A minibinder series against phytanoyl-CoA dioxygenase

The target was phytanoyl-CoA dioxygenase (PhyH) from Acetobacteraceae.

Target sequence: MISYAQLQPGRGFEARRAALYYAQRLATPRRFRQLICRALAAAIRRRHGRCGAQGTPEARHAAKALDRDGLAMLEPLFAPPALQSIRAFLRHEPVVGPDGRPAWLEALPQGTRTAAYPLPRVLACPGLIEAINAPAILRIASDYLGCKPTLSSLGIRWSLPSEAQPLETQLFHRDPDDWRFLKLFVYLTDVDERTGPHVFVTGSHRTAATLRARPFSRAALERDYGADRIRMITGPGGTTFIADTHGIHMGMPPVRAPRLVLQVQYSLLPIFAFRYEPVALAARPRALDPYVNRLIAA

Starting binder sequence: MSKEEKDFEEFVKYLNKLYAIADWVYENKDNLSEVDRSVFAYLNGEIEESELSPEAREKAREIQKIQKMFVKYYIKILEREDIR

The predicted pose of the binder on its target:
Amino acid sequence: MISYAQLQPGRGFEARRAALYYAQRLATPRRFRQLICRALAAAIRRRHGRCGAQGTPEARHAAKALDRDGLAMLEPLFAPPALQSIRAFLRHEPVVGPDGRPAWLEALPQGTRTAAYPLPRVLACPGLIEAINAPAILRIASDYLGCKPTLSSLGIRWSLPSEAQPLETQLFHRDPDDWRFLKLFVYLTDVDERTGPHVFVTGSHRTAATLRARPFSRAALERDYGADRIRMITGPGGTTFIADTHGIHMGMPPVRAPRLVLQVQYSLLPIFAFRYEPVALAARPRALDPYVNRLIAA
Amino acid sequence: MSKEEKDFEEFVKYLNKLYAIADWVYENKDNLSEVDRSVFAYLNGEIEESELSPEAREKAREIQKIQKMFVKYYIKILEREDIR
Repeated sequence: MISYAQLQPGRGFEARRAALYYAQRLATPRRFRQLICRALAAAIRRRHGRCGAQGTPEARHAAKALDRDGLAMLEPLFAPPALQSIRAFLRHEPVVGPDGRPAWLEALPQGTRTAAYPLPRVLACPGLIEAINAPAILRIASDYLGCKPTLSSLGIRWSLPSEAQPLETQLFHRDPDDWRFLKLFVYLTDVDERTGPHVFVTGSHRTAATLRARPFSRAALERDYGADRIRMITGPGGTTFIADTHGIHMGMPPVRAPRLVLQVQYSLLPIFAFRYEPVALAARPRALDPYVNRLIAA
Repeated sequence: MSKEEKDFEEFVKYLNKLYAIADWVYENKDNLSEVDRSVFAYLNGEIEESELSPEAREKAREIQKIQKMFVKYYIKILEREDIR
């Protein structure tokens, strides 16, 4: 059988991947999405199982919050010394520039909204691959999905102050990545309401998506969900939360200072719109599940 | 034609059937019959099957047959690609 990393040959495979990806974007009736999510989870579970870590009160609390709200606040993924080590490591790393070449953050063109570190350098961060594979995190994802998760996206991204109008993920939107998935977020800098907080509309993960995206104005969301369901997430560096980002959300543009966020995706399937080049780890942790990490780490 | 090509063609066939239904709903959203409105309310999970007229129930079941065939071939494609 061919691994996902080997499915990037010629145009024939690109058409197949496009069809697989766009199917989940078109099939929006809630009962249908539930049917295929259960069928996929069952098929994956038969071959790969679940993450079998014993549940904790924290994992059970997160599961209830995810089911109800589509959002759960977690204990910090990194203790302060670990967070400091990651920050120190990244201080000496270039980001990916607008032309795809390495660039120093300070040298980016004026008006740049976001900048990310390349995956190999994200994976080289001290303790990071171990933390995102923590048994408690994998248990939360496994329970939500109904099967062993696929780690399908991993990034560390700056959001930079800009006077330009908000675009893309700085506007309220739904993520269209897979049939069912979670994203784990860790603030790597302090985040207040003027430094680019994430905003999530609780309960919106349960609403059937339309076949065509609607504009999501603040006023419309307040009418449809109530202002109390529009949750702004602030906190010091280390603040950790997990969300079903099929629910309506945004990353507010920062006004005064940059924000740095680690983002990790746990999904049913590989994201067929993505190209995966797994990274050979210099020091591979012994307990790293080979199925979970297959798209990210060799 | 290989079995893999045949299964992919069946997958595309059922994908196109689902797309045609969705496109029809979009084009006719302001003129849906009471039957059609209730069918799509049910498929969206807004009402239960017991709330459907016999005509609406039959139509919902026909759409659900298409959905089940789509699921069958989607999983077949994934299992052969070792993507899951």

All structures and outcomes described here were computed predictions, and none was measured in a laboratory.

Under the first round's replacements, F8E/I77W, the binder's predicted affinity moved downward. Binder F8, in helix 1, had lain against target R16, and the glutamate formed a salt bridge with it instead. In helix 3, I77 had touched target L20, while the tryptophan also reached R16 and A19. Binder F11 lost its contact with L20. The new interactions may not have repaid the disturbed packing, although neither replacement was tested alone. The starting design remained the template, the best design so far and the basis for the next variant.

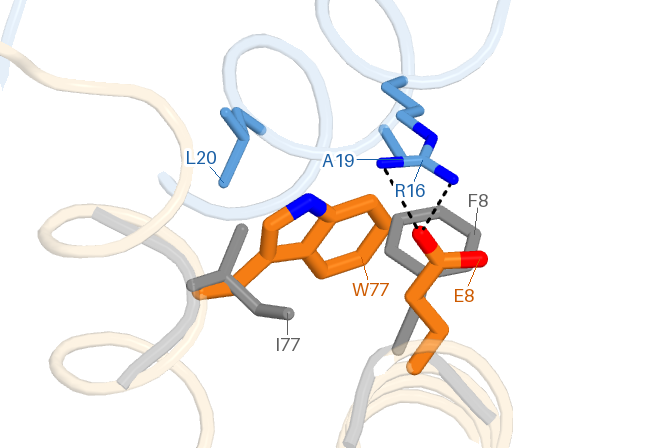
F8E/I77W near target R16, A19 and L20, with old side chains in gray, new ones in orange and target residues in blue. Dashes in these pictures mark polar contacts in a single prediction; the text follows the consensus of the predictions, so the two can differ.

In round two, the binder with E48W was predicted to underperform the template. Binder E48, in the loop after helix 2, had formed a salt bridge with target R31. Tryptophan removed the negative charge and found no stable partner on the target, so the lost ion pair was the likely cost. E48 was retained.

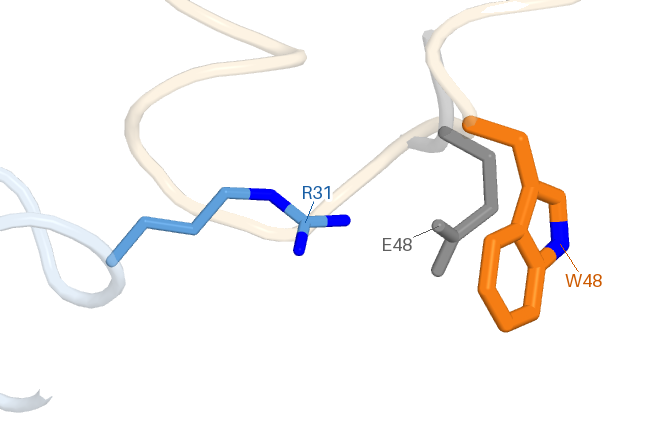
E48W beside target R31.

For R80Y, in round three, the predicted binding verdict was favorable. Binder R80, in helix 3, had made no lasting contact with the target, and the tyrosine only grazed target R16. Its neighbor E81, however, now lay against R16 and formed a salt bridge with target R17, while binder F11 left target L20. The benefit may have been indirect, with removal of a positive charge freeing the adjacent glutamate to engage the target's arginines. R80Y entered the template.

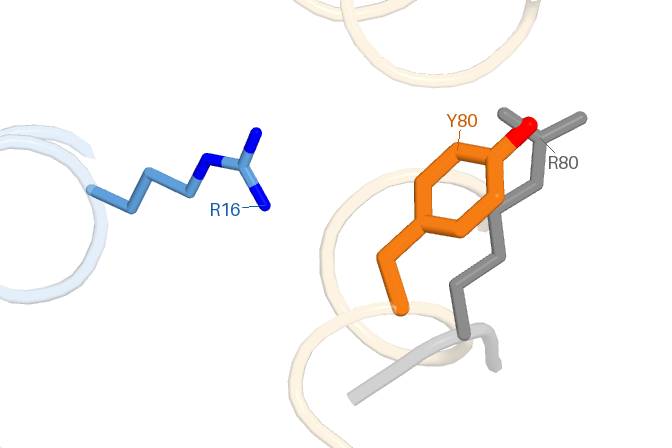
R80Y beside target R16.

Following E4K/N44L in round four, the modelled complex showed severely impaired binding. Binder E4, in helix 1, had rested against target R16 and formed a salt bridge with it, whereas lysine set a like charge beside that arginine. In helix 2, N44 had touched target A208, and the leucine met P29 instead. Charge reversal offered the simplest explanation, though its effect could not be separated from that of the leucine. Neither replacement was kept.

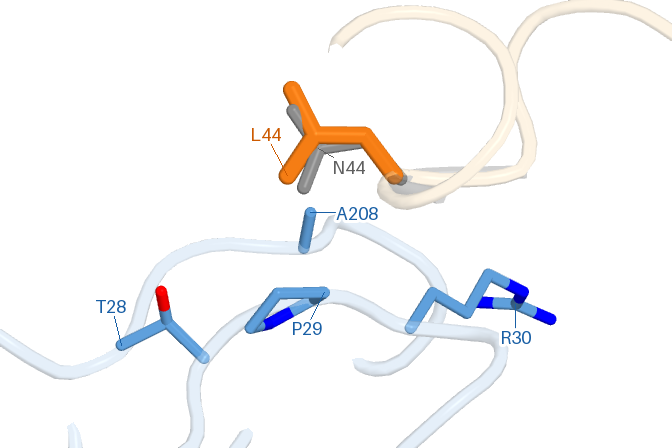
N44L among target T28, P29, R30 and A208.

Variant F8D/Q67F, in round five, gave approximate parity in predicted affinity. Aspartate exchanged the packing of binder F8 against target R16 for a salt bridge. In helix 3, phenylalanine lay against target F32, as Q67 had done. Binder F11 regained target L20, and binder N44 lost target A208. Both replacements may have been neutral, or their effects may have cancelled. The template was unchanged.

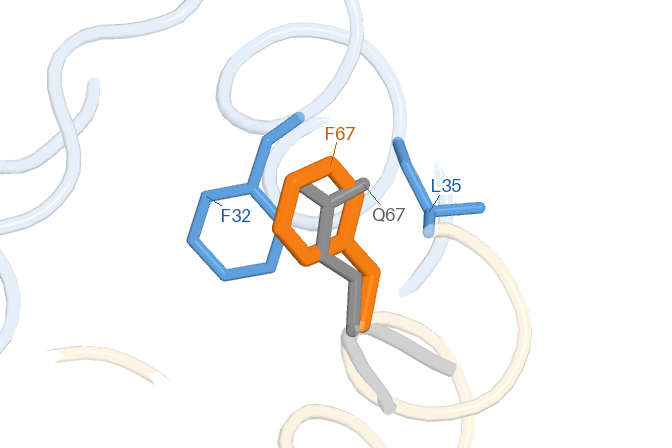
Q67F near target F32 and L35.

Under E48F, in round six, predicted affinity moved sharply downward. The binder loop lost its salt bridge to target R31, the phenyl ring made no persistent contact, and binder N44 parted from target A208. Together with the tryptophan result, this suggested that position 48 contributed through its charge, for which an aromatic surface was no substitute. The glutamate stayed.

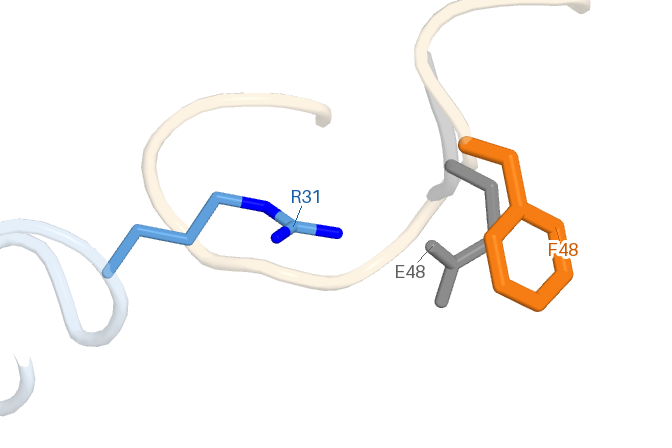
E48F beside target R31.

In round seven, the binder with L15F/R84I was predicted to outbind the template. In helix 1, L15 had touched only target A23, while the larger phenylalanine spanned Y22, A23 and L26. At the binder's C terminus, R84 had sat near the like charge of target R47, and isoleucine instead settled against target L40 and I44.

Helix 3 adjusted as well. Binder I75 gained target L40 and A43, binder F70 traded I36 and W179 for L26, and binder Y74 lost a hydrogen bond to the backbone of target L20. Broader nonpolar contact and relief of repulsion were both plausible contributors, and the two replacements entered the template together.

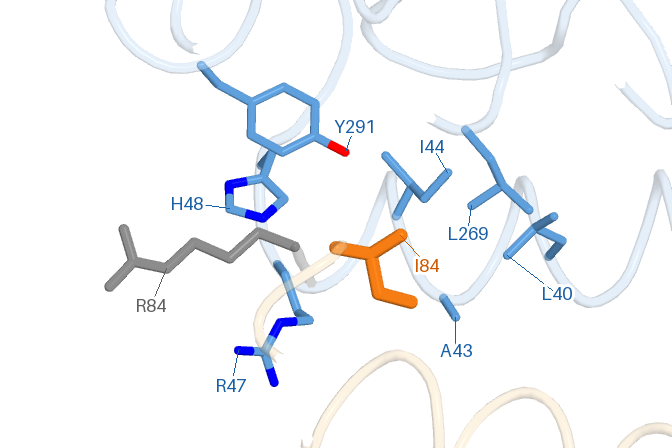
R84I among target L40, A43, I44, R47, H48, L269 and Y291.

For Y42F, in round eight, the computed verdict was neutral. Binder Y42, in helix 2, had lain against target R31 and made a backbone hydrogen bond to it. Phenylalanine preserved both interactions, and elsewhere binder F8 picked up target A15. The tyrosine hydroxyl therefore appeared dispensable, but its removal brought no advantage and Y42 was kept.

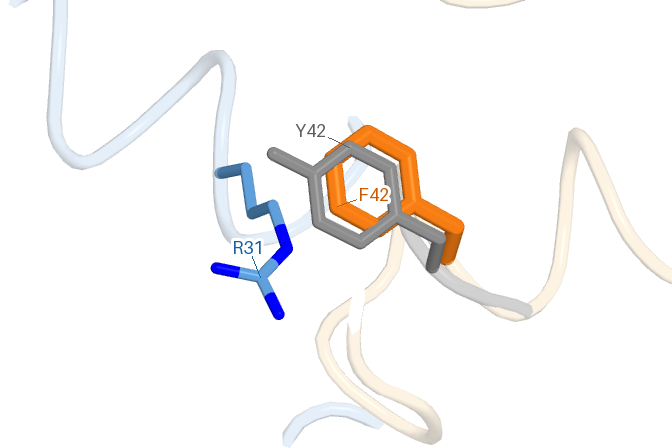
Y42F beside target R31.

Following G45Y in round nine, the complex showed essentially unchanged predicted binding. Binder G45, in the loop after helix 2, had only brushed target R30 and R31. Tyrosine lay against both and reached target Q34, with which it also formed a hydrogen bond. Meanwhile, the backbone hydrogen bond between binder I47 and target R31 disappeared, perhaps offsetting the added contact. The template retained glycine.

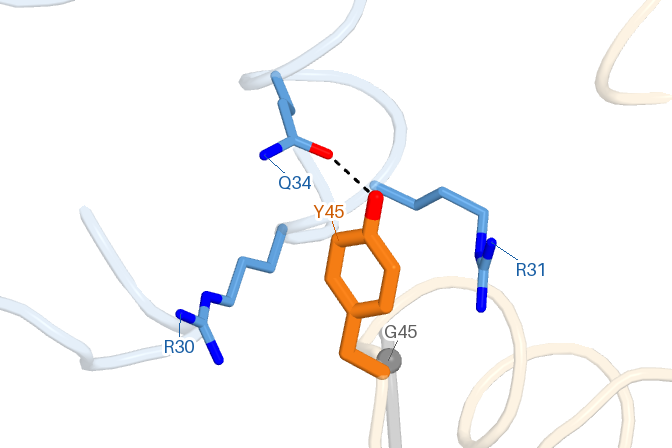
G45Y near target R30, R31 and Q34.

Variant E5A/I84V, in round ten, gave a loss of predicted affinity. Position 5 in binder helix 1 scarcely met target R16 as either glutamate or alanine. At the terminus, valine kept the contact with target I44 but no longer reached L40, and binder F70 lost target L26. The shorter side chain may have covered the nonpolar patch less well, although removing an acid near R16 could also have mattered. Both replacements were set aside.

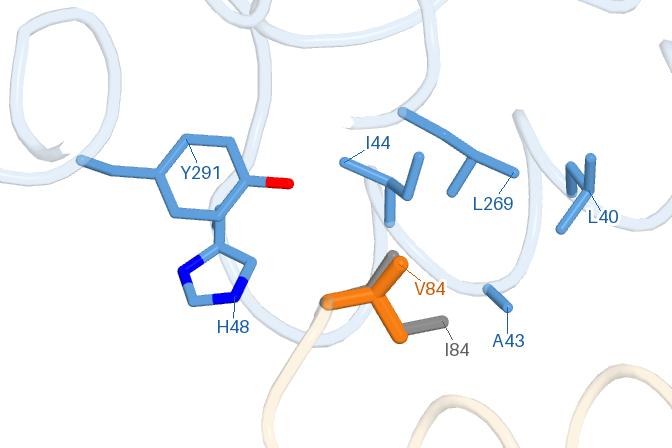
I84V among target L40, A43, I44, H48, L269 and Y291.

Under L43G/Y74P, in round eleven, predicted affinity fell steeply. Binder L43, in helix 2, had touched target P29 and shared a main-chain hydrogen bond with R31. Binder Y74, in helix 3, had lain against target L20, A23 and W179 and was hydrogen-bonded to W179. The variant could not be placed reliably on the target, so its contacts were unknown. Glycine and proline both tend to destabilize helices, and damage to the fold may have compounded the loss of the large side chains. The template stood.

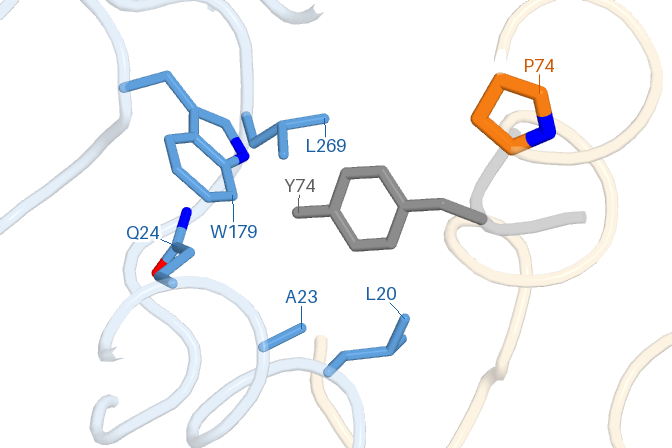
Y74P near target L20, A23, Q24, W179 and L269, with the variant laid onto the template's pose.

In round twelve, the binder with Y74R/I77V was predicted to fall far short of the template. Arginine still touched target L20 and W179, but lacked the tyrosine's contact with A23 and its hydrogen bond to W179. Valine, a turn further along helix 3, kept the contact with L20. Binder F11 gained L20, while binder F70 lost target L26. A charge in this largely nonpolar site, together with the missing hydrogen bond, seemed the likelier cause, although the valine's share was unresolved. Neither change was adopted.

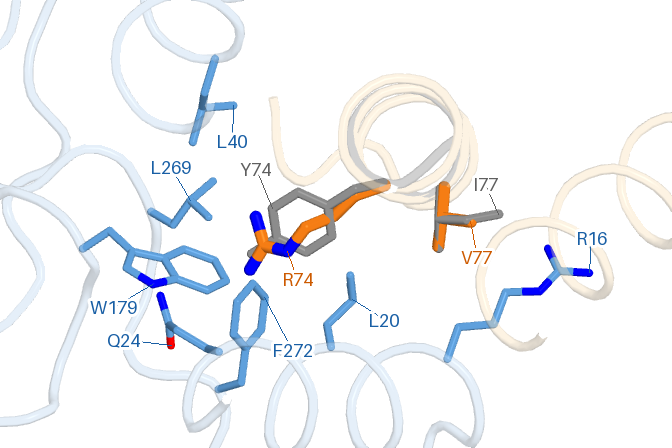
Y74R/I77V among target R16, L20, Q24, L40, W179, L269 and F272.

For F11E, in round thirteen, the predicted verdict was strongly unfavorable. Binder F11, in helix 1, had covered target A19 and A23, whereas glutamate only skimmed A18. Along the same helix, E4 lost its salt bridge to target R16, and F8 lost R16 and A19. Binder F70 and Y74 regained target I36, and Y74 recovered its hydrogen bond to the L20 backbone. The target's alanines offered a carboxylate no partner, and the ring had probably helped to seat helix 1. F11 was retained.

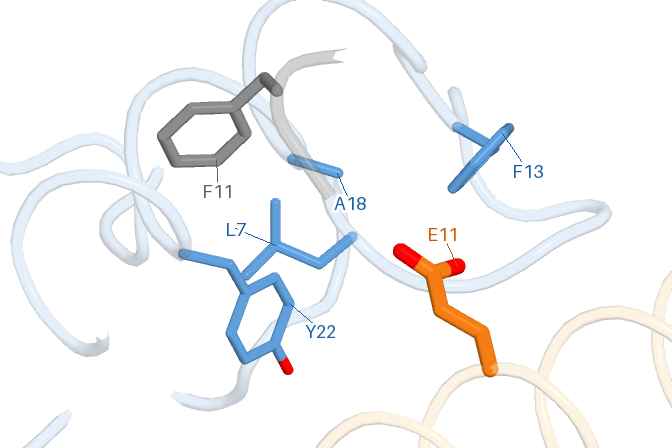
F11E near target L7, F13, A18 and Y22, with the old binder laid onto the new pose.

Following Q67F/I84R in round fourteen, the modelled complex showed greatly impaired binding. Binder Q67 had touched target F32, and phenylalanine extended to L35 and I36. The terminal arginine gave up target L40 and I44 and again approached the positive charge of R47. Binder Y19 and F70 lost target L26, and binder L43 lost P29, although F70 regained target W179 and binder Y74 regained I36 and its bond to the L20 backbone. Round seven was consistent with a penalty for arginine at position 84, but neither round isolated it. The variant was dropped.

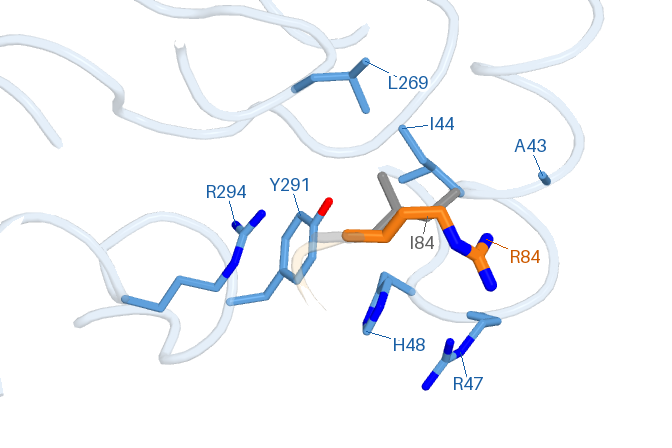
I84R among target A43, I44, R47, H48, L269, Y291 and R294.

Variant E48D, in round fifteen, came out about level with the template in predicted affinity. The shorter acid preserved the loop's salt bridge to target R31, and binder I75 lost target L40 without evident cost. Set against the aromatic replacements, this indicated that negative charge mattered more here than exact side-chain length. The template kept E48.

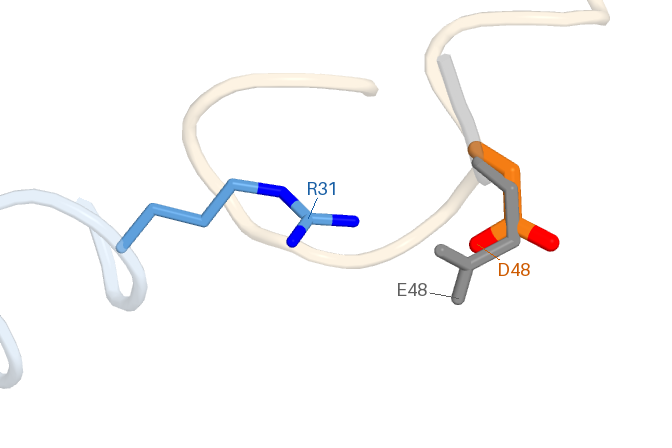
E48D beside target R31.

Under F15Y/I84F, in round sixteen, predicted affinity hardly moved. Tyrosine in helix 1 kept the contacts of F15 with target A23 and L26 but lost Y22. The terminal phenylalanine retained target L40 and I44, added A43 and R47, and made a backbone hydrogen bond to H48. Binder I75 relinquished L40 and A43, while binder E81 gained target L20. The larger terminal residue may partly have taken over surface that was already covered. Neither replacement was carried forward.

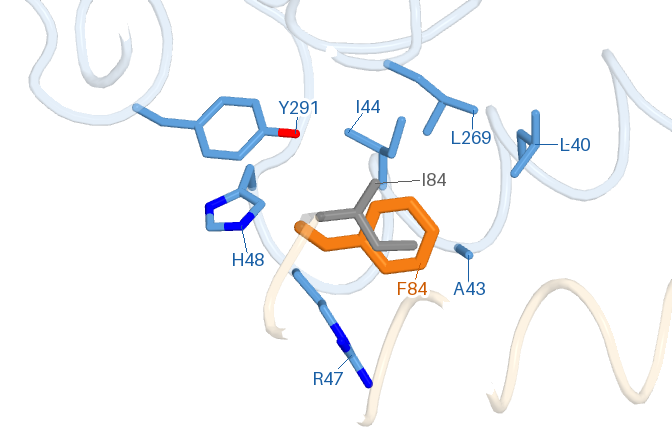
I84F among target L40, A43, I44, R47, H48, L269 and Y291.

In round seventeen, the binder with G45Y/Q67L was predicted to bind less well than the template. The loop tyrosine again engaged target R30, R31 and Q34, and binder I47 again lost its hydrogen bond to R31. Leucine added target L35 and I36 to the F32 contact of Q67. Binder L43 and I63 gained F32 as binder L18 lost it, and binder F70 left target L26. Because G45Y alone had been neutral, the loss probably arose from Q67L or from the combination, though the contacts did not clearly explain it. The template was retained.

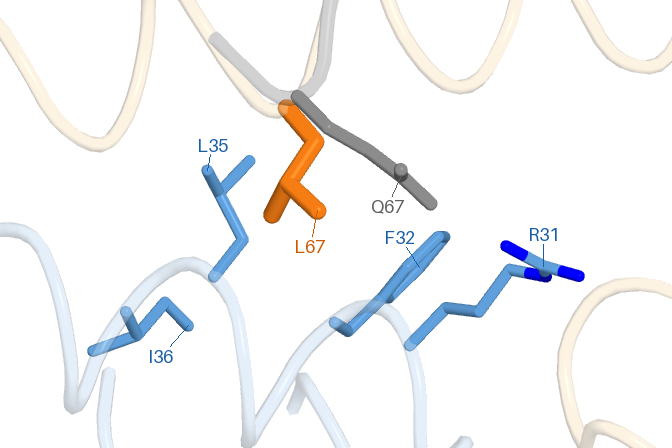
Q67L near target R31, F32, L35 and I36.

The best design overall was the template from round seven, which carried L15F/R80Y/R84I and was predicted to bind far better than the starting design.

Its sequence was: MSKEEKDFEEFVKYFNKLYAIADWVYENKDNLSEVDRSVFAYLNGEIEESELSPEAREKAREIQKIQKMFVKYYIKILEYEDII

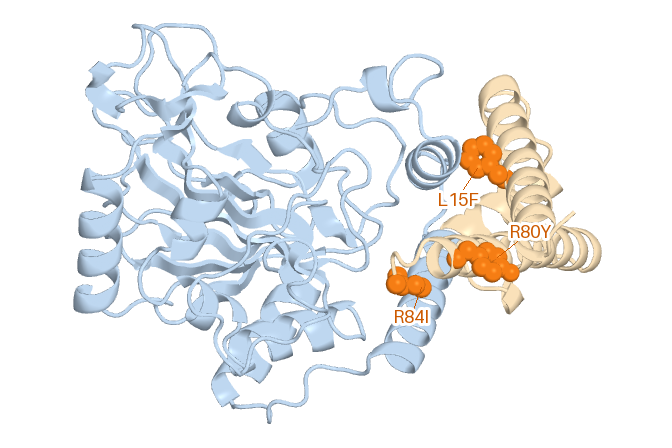
The whole final complex, with the target in pale blue, the binder in pale orange and the side chains of L15F/R80Y/R84I as orange spheres.

Taken together, the predictions favored a binder that covered the target's nonpolar helical surface with large hydrophobic side chains. In binder helix 1, this meant aromatic rings at position 11, over target A19 and A23, and at position 15, over Y22, A23 and L26. In helix 3, it meant tyrosine at position 74, packed against and hydrogen-bonded to target W179, with binder F70, V71, I75, I77 and L78 covering the surrounding surface. At position 84, isoleucine or phenylalanine reached both target L40 and I44, while variants carrying valine or arginine fared worse, always alongside a second replacement.

Around that core, the predictions favored charges complementary to the target's arginines: glutamate or aspartate at binder position 48 for target R31, acids at positions 4 and 81 near target R16, and tyrosine over arginine at position 80. They disfavored variants that placed positive charge near target R16 or R47, put a charged residue at binder position 11 or 74, removed the acid at position 48, or brought glycine and proline into the contacting helices. Extra contact at binder positions 45 and 67 brought no predicted gain in the variants tried, where existing interactions were lost as new ones formed.